Client: The target is bacterial adenylate kinase: MRLILLGPPGAGKGTQGHRLHEAYGIPEISTGDILRVAVRNETSLGLEAKTYMDRGALVPDEVIIGIARERLAEADTEPGFILDGFPRTVAQAEALDQMLLESQRPLDHVISIEVPEEELLQRLANRREIEGREDDSDDAIRHRLEVYQRQTAPLIDYYRKTGLLRPVPGVGTVDDIAQHITSVL

The starting nanobody, numbered sequentially, is: QVQLVESGGGLVQAGGSLRLSCAVSGRVSDNDVMGWFRQAPGKEREFVAGIFLIIDSTYVADSAKGRFTISRDNAKNSVYLQMDSLKPEDTALYYCAALEFDFNPNYTTAENMDYWGQGTQVTVSS

Folding the sequences together gives this model.
Amino acid sequence: MRLILLGPPGAGKGTQGHRLHEAYGIPEISTGDILRVAVRNETSLGLEAKTYMDRGALVPDEVIIGIARERLAEADTEPGFILDGFPRTVAQAEALDQMLLESQRPLDHVISIEVPEEELLQRLANRREIEGREDDSDDAIRHRLEVYQRQTAPLIDYYRKTGLLRPVPGVGTVDDIAQHITSVL
Amino acid sequence: QVQLVESGGGLVQAGGSLRLSCAVSGRVSDNDVMGWFRQAPGKEREFVAGIFLIIDSTYVADSAKGRFTISRDNAKNSVYLQMDSLKPEDTALYYCAALEFDFNPNYTTAENMDYWGQGTQVTVSS
Repeated sequence: MRLILLGPPGAGKGTQGHRLHEAYGIPEISTGDILRVAVRNETSLGLEAKTYMDRGALVPDEVIIGIARERLAEADTEPGFILDGFPRTVAQAEALDQMLLESQRPLDHVISIEVPEEELLQRLANRREIEGREDDSDDAIRHRLEVYQRQTAPLIDYYRKTGLLRPVPGVGTVDDIAQHITSVL
Repeated sequence: QVQLVESGGGLVQAGGSLRLSCAVSGRVSDNDVMGWFRQAPGKEREFVAGIFLIIDSTYVADSAKGRFTISRDNAKNSVYLQMDSLKPEDTALYYCAALEFDFNPNYTTAENMDYWGQGTQVTVSS
């Protein structure tokens, strides 16, 4: 089973990805894992990516895609995988689809954990009260949601058009959300 | 959730040194990008230094290159900014910030950071 997890920061992607890893025995592949493996193995693409990072520059899409290709060629991915944090652009999504088509391993589901803005604001507001912080603006929370929408919404549209998008409610307990995810698999 | 708490600011004379600390809680992952930003009165928040935690890759802004060093201590779950040869123009409110890693980490732009600390004041007298 080949999955992508989408959702804003704070939506619980990491927790749900770990649960899917345990339930299906498939690796959870984060952007950090992809980079760490490439740099640790001193691949030419891993070292090239490090060069961009060392000077504060954006890593080009073709380098990111090549690193992802190297990771997805590893034997532990043969039963399937869970991608978290890649792809991040439509160009990366198109390249991923082409790469998986070439290896005859198309994606099965793109799970989008949907958290209403009001729920995210409430979660962060409750945390402030518990920690004893008062009356700060919610502008930082809204900025994070705007950043998420700007960076991720085109991916949602892309995968909706391919018929792979599986929106699930990101509200309730960890178990509630896990059951919502399981219901669309 | 990531929570960031800065400490180590204060008053120091020009040419002196300070070490800022950012204690990190709510996360055990080495996947984050962390950085220091600063804001002088009447100016916009500007990047000072950043670190990719997973590979210890660091980058320091030109205005601080050779004087400031960013580092981390895994045992204390903390990130540090060592500031040497301080100048009056380094006077600012210093913020620790974090960005969840992706392959497009624009961590030198304040608007892209996911988490912020409360800030710690550094004042450098002439």

Consultant: Every structure and binding verdict here is a computed prediction, not a measurement.

Client: Rate the binder edits p.Asp32Tyr and p.Met113Ile: does the pair help, hurt, or stay neutral?

Consultant: It is predicted to help greatly, and this design becomes the parent. Position 32 in CDR1 has no stable contact before or after, while Ile113 in CDR3 just grazes target Arg144. Elsewhere, binder Phe103 gains a backbone hydrogen bond with target Val59, and binder Ile55 reaches target Leu35. The benefit may be indirect, and neither edit can be singled out.

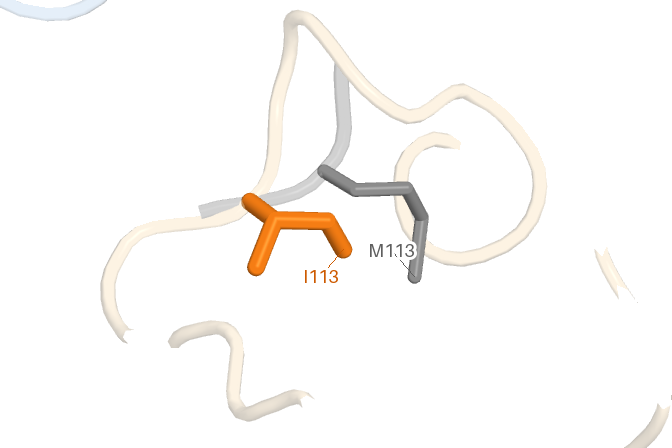
The p.Met113Ile site, old side chain gray and new orange, with no target residue (blue in the close-ups) near enough to draw. Throughout, dashed lines are the polar contacts of just the one model drawn; the text goes by what most predictions agree on, which may be fewer bonds.

Client: Does p.Phe103Ile with p.Glu111Tyr improve binding?

Consultant: No, a regression is predicted. Binder Phe103 nestles among target Thr31, Leu35, Val59, Ile64 and Ile67. Isoleucine keeps only Thr31 and Ile64, and the pose shifts, suggesting it underfills this largely hydrophobic pocket. Binder Tyr111 still touches target His143 but loses glutamate's hydrogen bond.

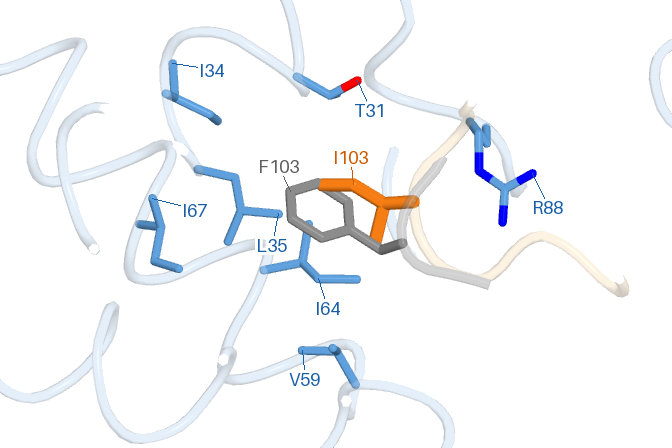
The p.Phe103Ile site among target Thr31, Leu35, Val59, Ile64 and Ile67.

Client: Do p.Phe52Arg and p.Tyr59Trp strengthen or weaken the complex?

Consultant: They weaken it sharply in the prediction. In the parent's CDR2, Phe52 rests on target Met53, and Tyr59 on target Arg55 and Gly56. The variant cannot be placed reliably, so trouble from added charge or bulk is only a guess.

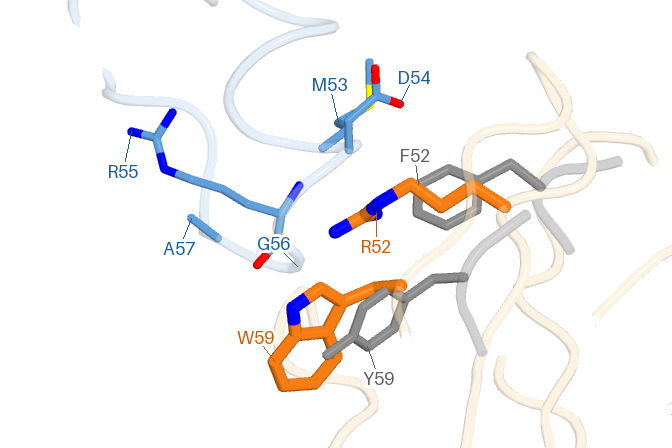
The p.Phe52Arg and p.Tyr59Trp sites beside target Met53 through Ala57.

Client: Tag p.Ile54Asp with p.Ser57Gln: better, worse, or tie?

Consultant: Far worse, as modelled. The parent's Ile54 lies against target Gly32 and Arg36, and its Ser57 hydrogen-bonds to target Asp54. An aspartate near arginine might look attractive, but no dependable pose emerges to show what either new residue does.

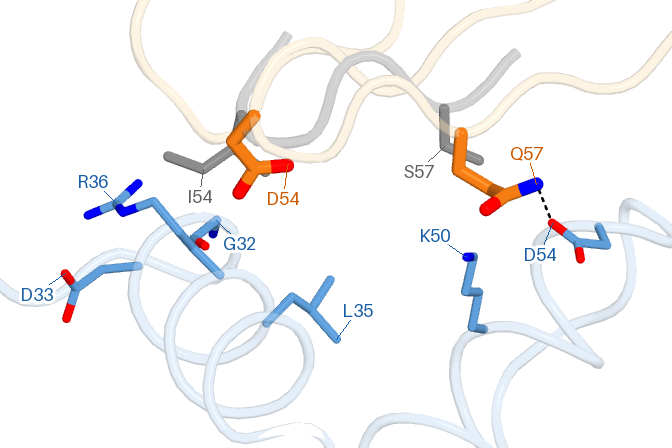
The p.Ile54Asp and p.Ser57Gln sites with target Gly32, Arg36, Lys50 and Asp54.

Client: If we introduce p.Ile54Val and p.Pro105Ile, should the binder improve?

Consultant: Yes, improvement is expected, and both edits join the parent. Binder Val54 keeps the contacts with target Gly32 and Arg36 using a smaller side chain. Binder Pro105 sits against target Ala57 and Leu58, whereas isoleucine only skims target Leu58 and Gln151. These contacts don't explain the gain.

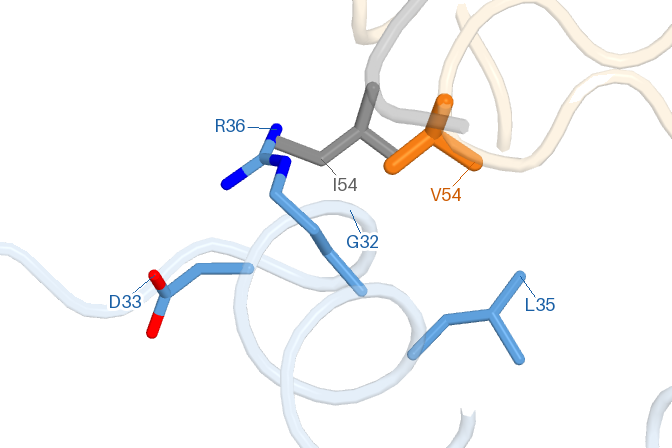
The p.Ile54Val site near target Gly32, Asp33, Leu35 and Arg36.

Client: Does p.Ile55Asp with p.Tyr59Thr help, hurt, or do neither?

Consultant: It hurts predicted binding badly. Binder Ile55 covers target Leu35, Val39 and Lys50, while aspartate scarcely reaches Lys50. A charge probably suits this greasy patch poorly. Binder Thr59 hydrogen-bonds to the backbone of target Asp54 but gives up tyrosine's packing from there to Gly56.

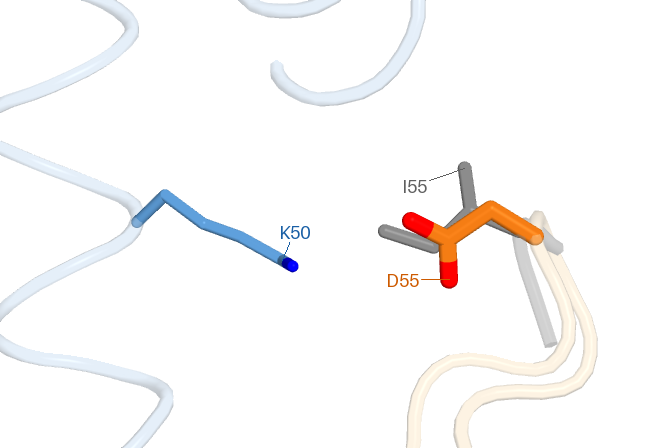
The p.Ile55Asp site by target Lys50, with the parent overlaid on the new pose.

Client: Is p.Leu99Ile with p.Asn106Pro an improvement?

Consultant: Yes, a predicted improvement, and this becomes the parent. Binder position 99 makes no lasting contact either way. Binder Pro106 settles onto target Leu58, which asparagine only brushes, and may also stiffen CDR3. Elsewhere, binder Phe52 gains target Leu35, and binder Ser57 bonds to the backbone of target Met53. The credit belongs to the pair.

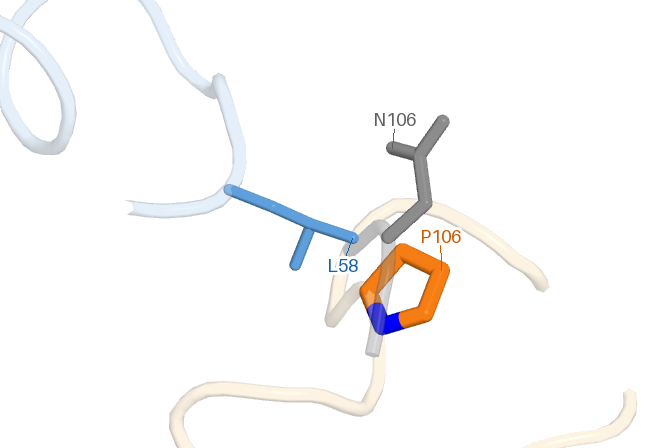
The p.Asn106Pro site beside target Leu58.

Client: This round brings p.Phe103Tyr and p.Tyr107Arg. Is the complex stronger or weaker?

Consultant: Much weaker, by prediction. Binder Tyr103 hydrogen-bonds to target Gln92 but loses target Ile34, Leu35, Val59 and Ile67, so accommodating the hydroxyl may cost hydrophobic packing. Binder Arg107 turns glancing contacts into packing on target Met53 and a bond to the backbone of target Ala57, which doesn't rescue the pair.

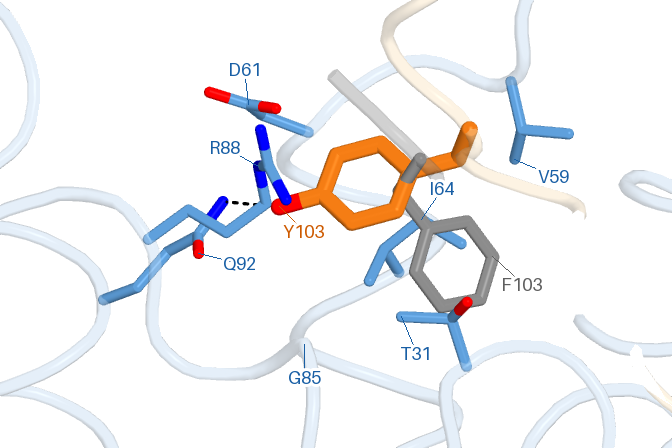
The p.Phe103Tyr site with target Thr31, Val59, Ile64 and Gln92.

Client: Better, worse, or tie for p.Ile55Leu with p.Thr58Ser?

Consultant: The prediction is much worse. Binder Leu55 retains target Leu35 and Val39 but misses target Met53, whose backbone also loses its bond from binder Ser57. Binder position 58 hardly meets target Asp54 either way. Isoleucine's branching may matter, though these changes look small for such a drop.

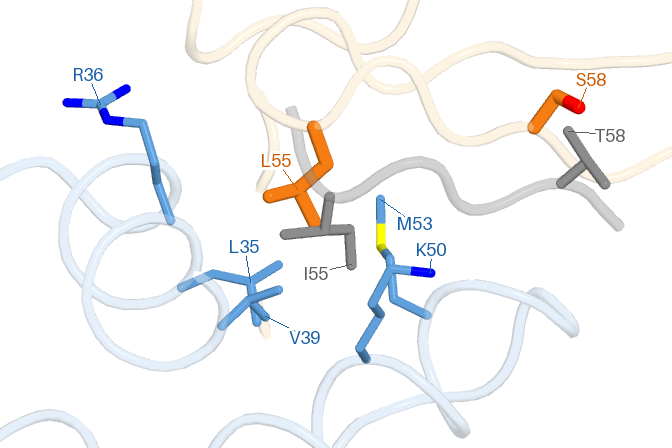
The p.Ile55Leu and p.Thr58Ser sites with target Leu35, Val39 and Met53.

Client: Should we expect improvement from p.Asn31Thr and p.Thr108Met?

Consultant: No, expect a decline. Binder Asn31 hydrogen-bonds to the backbone of target Gly32, while threonine, perhaps too short, merely grazes target Ser30. Binder Met108 lies more fully against target Gly56 than threonine does, apparently without compensating.

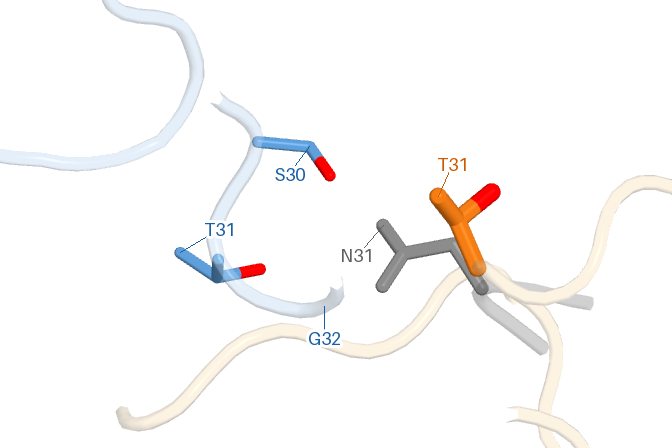
The p.Asn31Thr site near target Ser30, Thr31 and Gly32.

Client: Rate p.Ser57Gln with p.Tyr115Phe: helps, hurts, or neutral?

Consultant: Hurts, in the model. Binder Gln57 hydrogen-bonds to target Lys50 and Asp54 but forfeits serine's bonds to the target backbone at Met53 and Asp54. Binder Phe115 stays against target Arg127 but lacks the hydroxyl to bond with it. Either loss could matter.

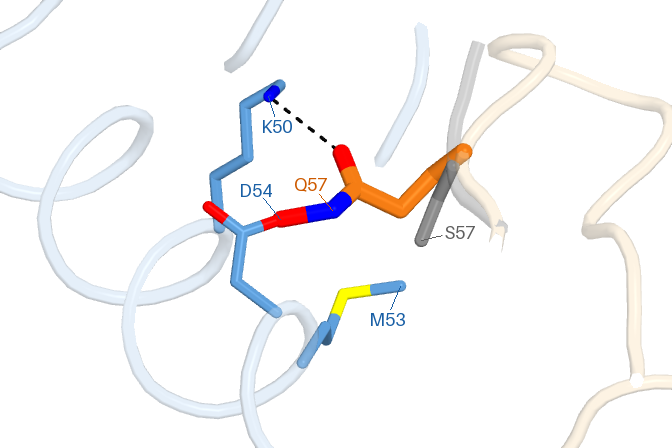
The p.Ser57Gln site with target Lys50, Met53 and Asp54.

Client: Does p.Ile55Asp with p.Tyr59Ser improve binding?

Consultant: No, a large regression is predicted. Binder Asp55 abandons target Leu35, Val39 and Met53 and forms no salt bridge with nearby Lys50. Binder Ser59, like threonine earlier, trades ring packing for a bond to the backbone of target Asp54. Both Asp55 rounds also remove Tyr59, so the causes stay entangled.

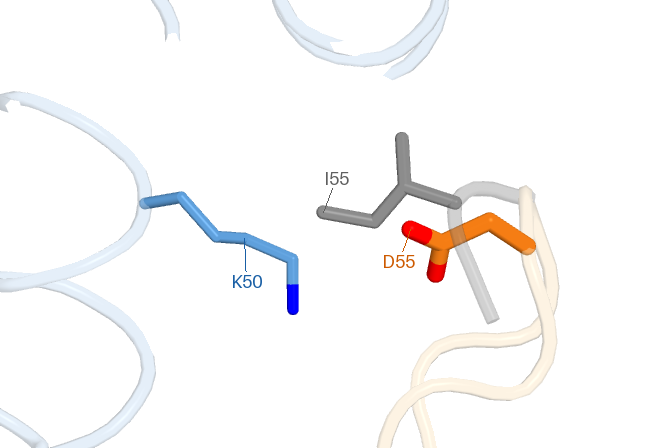
The p.Ile55Asp site and target Lys50, with the parent superimposed on the new pose.

Client: Do p.Val54Leu and p.Ser57Arg strengthen or weaken the complex?

Consultant: They are predicted to weaken it greatly. Binder Leu54 keeps target Arg36 and adds Gly32. Binder Arg57 makes a salt bridge with target Asp54, but loses serine's backbone bonds and brings positive charge close to target Lys50, which plausibly outweighs the bridge.

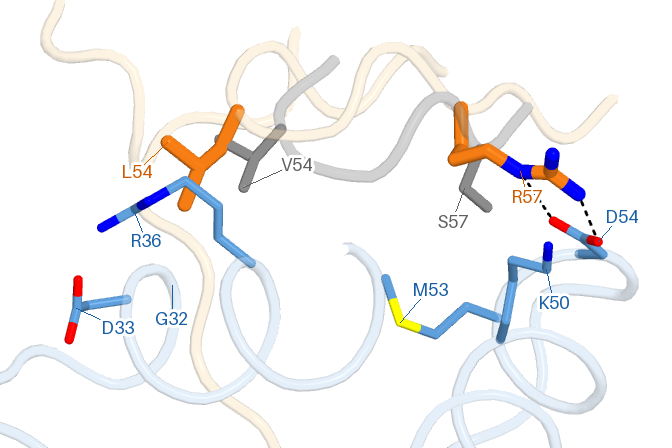
The p.Val54Leu and p.Ser57Arg sites with target Gly32, Arg36, Lys50 and Asp54.

Client: Tag p.Ser57Thr with p.Pro106Thr: better, worse, or tie?

Consultant: Worse, as computed. Binder Thr57 touches target Asp54 without any of serine's hydrogen bonds, perhaps because its extra methyl misaligns the hydroxyl. Binder Thr106 keeps the contact with target Leu58 but lacks proline's rigidity.

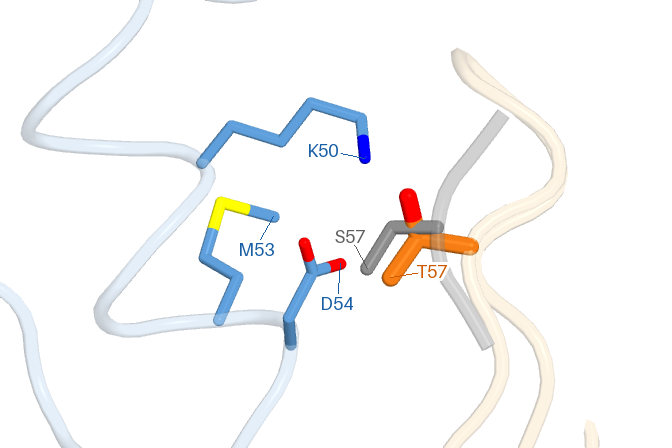
The p.Ser57Thr site beside target Lys50, Met53 and Asp54.

Client: If we introduce p.Phe101Val and p.Pro106Ile, should the binder improve?

Consultant: No, expect a decline. Binder Phe101 spans target Thr31, Leu35 and Met53, and its backbone bonds to Thr31. Valine reaches only target Thr31 and Gly32 and loses that bond, suggesting the ring's reach matters. Binder Ile106 still rests on target Leu58.

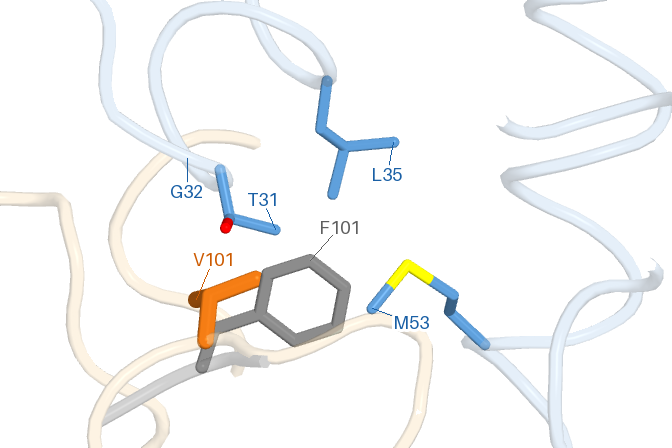
The p.Phe101Val site with target Thr31, Gly32, Leu35 and Met53.

Client: How do p.Ala110Pro and p.Glu111Gly rate: helpful, harmful, or neutral?

Consultant: Neutral in the prediction, so the parent stays. Binder position 110 has no persistent contact in either form. Binder Gly111 swaps glutamate's packing on target His143 for faint touches there and nearby, suggesting that contact contributes little.

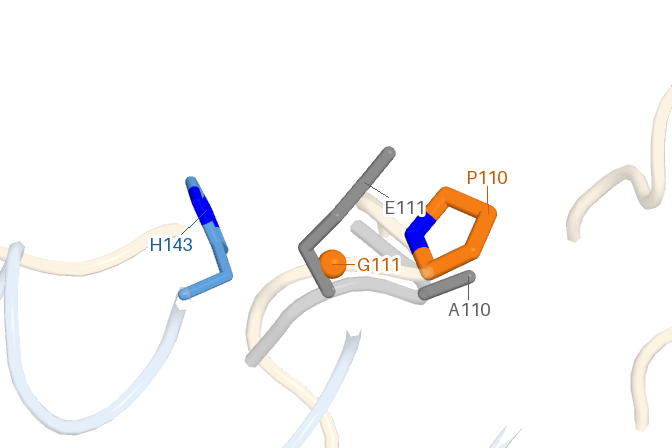
The p.Ala110Pro and p.Glu111Gly sites with target His143.

Client: Which design comes out best overall?

Consultant: The one carrying p.Asp32Tyr, p.Ile54Val, p.Leu99Ile, p.Pro105Ile, p.Asn106Pro and p.Met113Ile. It has a confidently modelled interface and is predicted to be far better than the start: QVQLVESGGGLVQAGGSLRLSCAVSGRVSDNYVMGWFRQAPGKEREFVAGIFLVIDSTYVADSAKGRFTISRDNAKNSVYLQMDSLKPEDTALYYCAAIEFDFNIPYTTAENIDYWGQGTQVTVSS

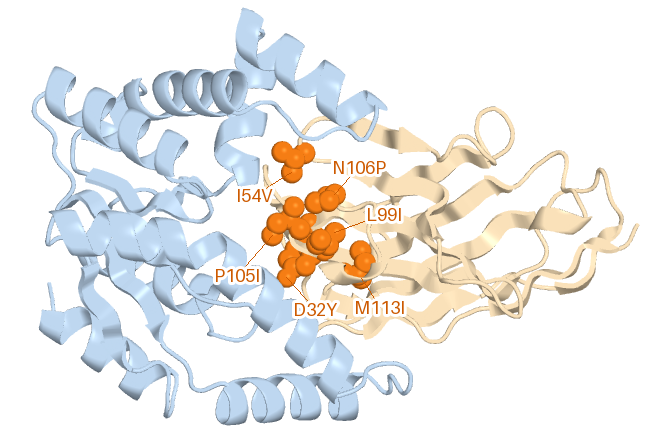
The final complex, target pale blue and binder pale orange, with side chains changed from the start as orange spheres.

Client: What does this target want from a binder?

Consultant: The predictions favor closely fitted hydrophobic packing, though paired edits make each position's role an inference. In CDR3, they favor Phe103 in the pocket by target Val59, Ile64 and Ile67, Phe101 across target Leu35 and Met53, and Pro106 on target Leu58. In CDR2, they favor Phe52 and Ile55 on that same Leu35 and Met53 patch, compact Val54 by target Arg36, and Tyr59 along target Asp54 to Gly56.

Around this core, they favor hydrogen bonds from the binder's small Ser57 and from its Asn31 and Tyr115. Salt bridges from binder Asp102 to target Arg88 and binder Arg45 to target Asp135 are present but untested. They disfavor charge at binder positions 52, 54, 55 and 57, anything larger than serine at 57, smaller residues in place of the interface rings, and a hydroxyl on Phe103. In these rounds, a new polar contact does not appear to repay lost hydrophobic packing in the core.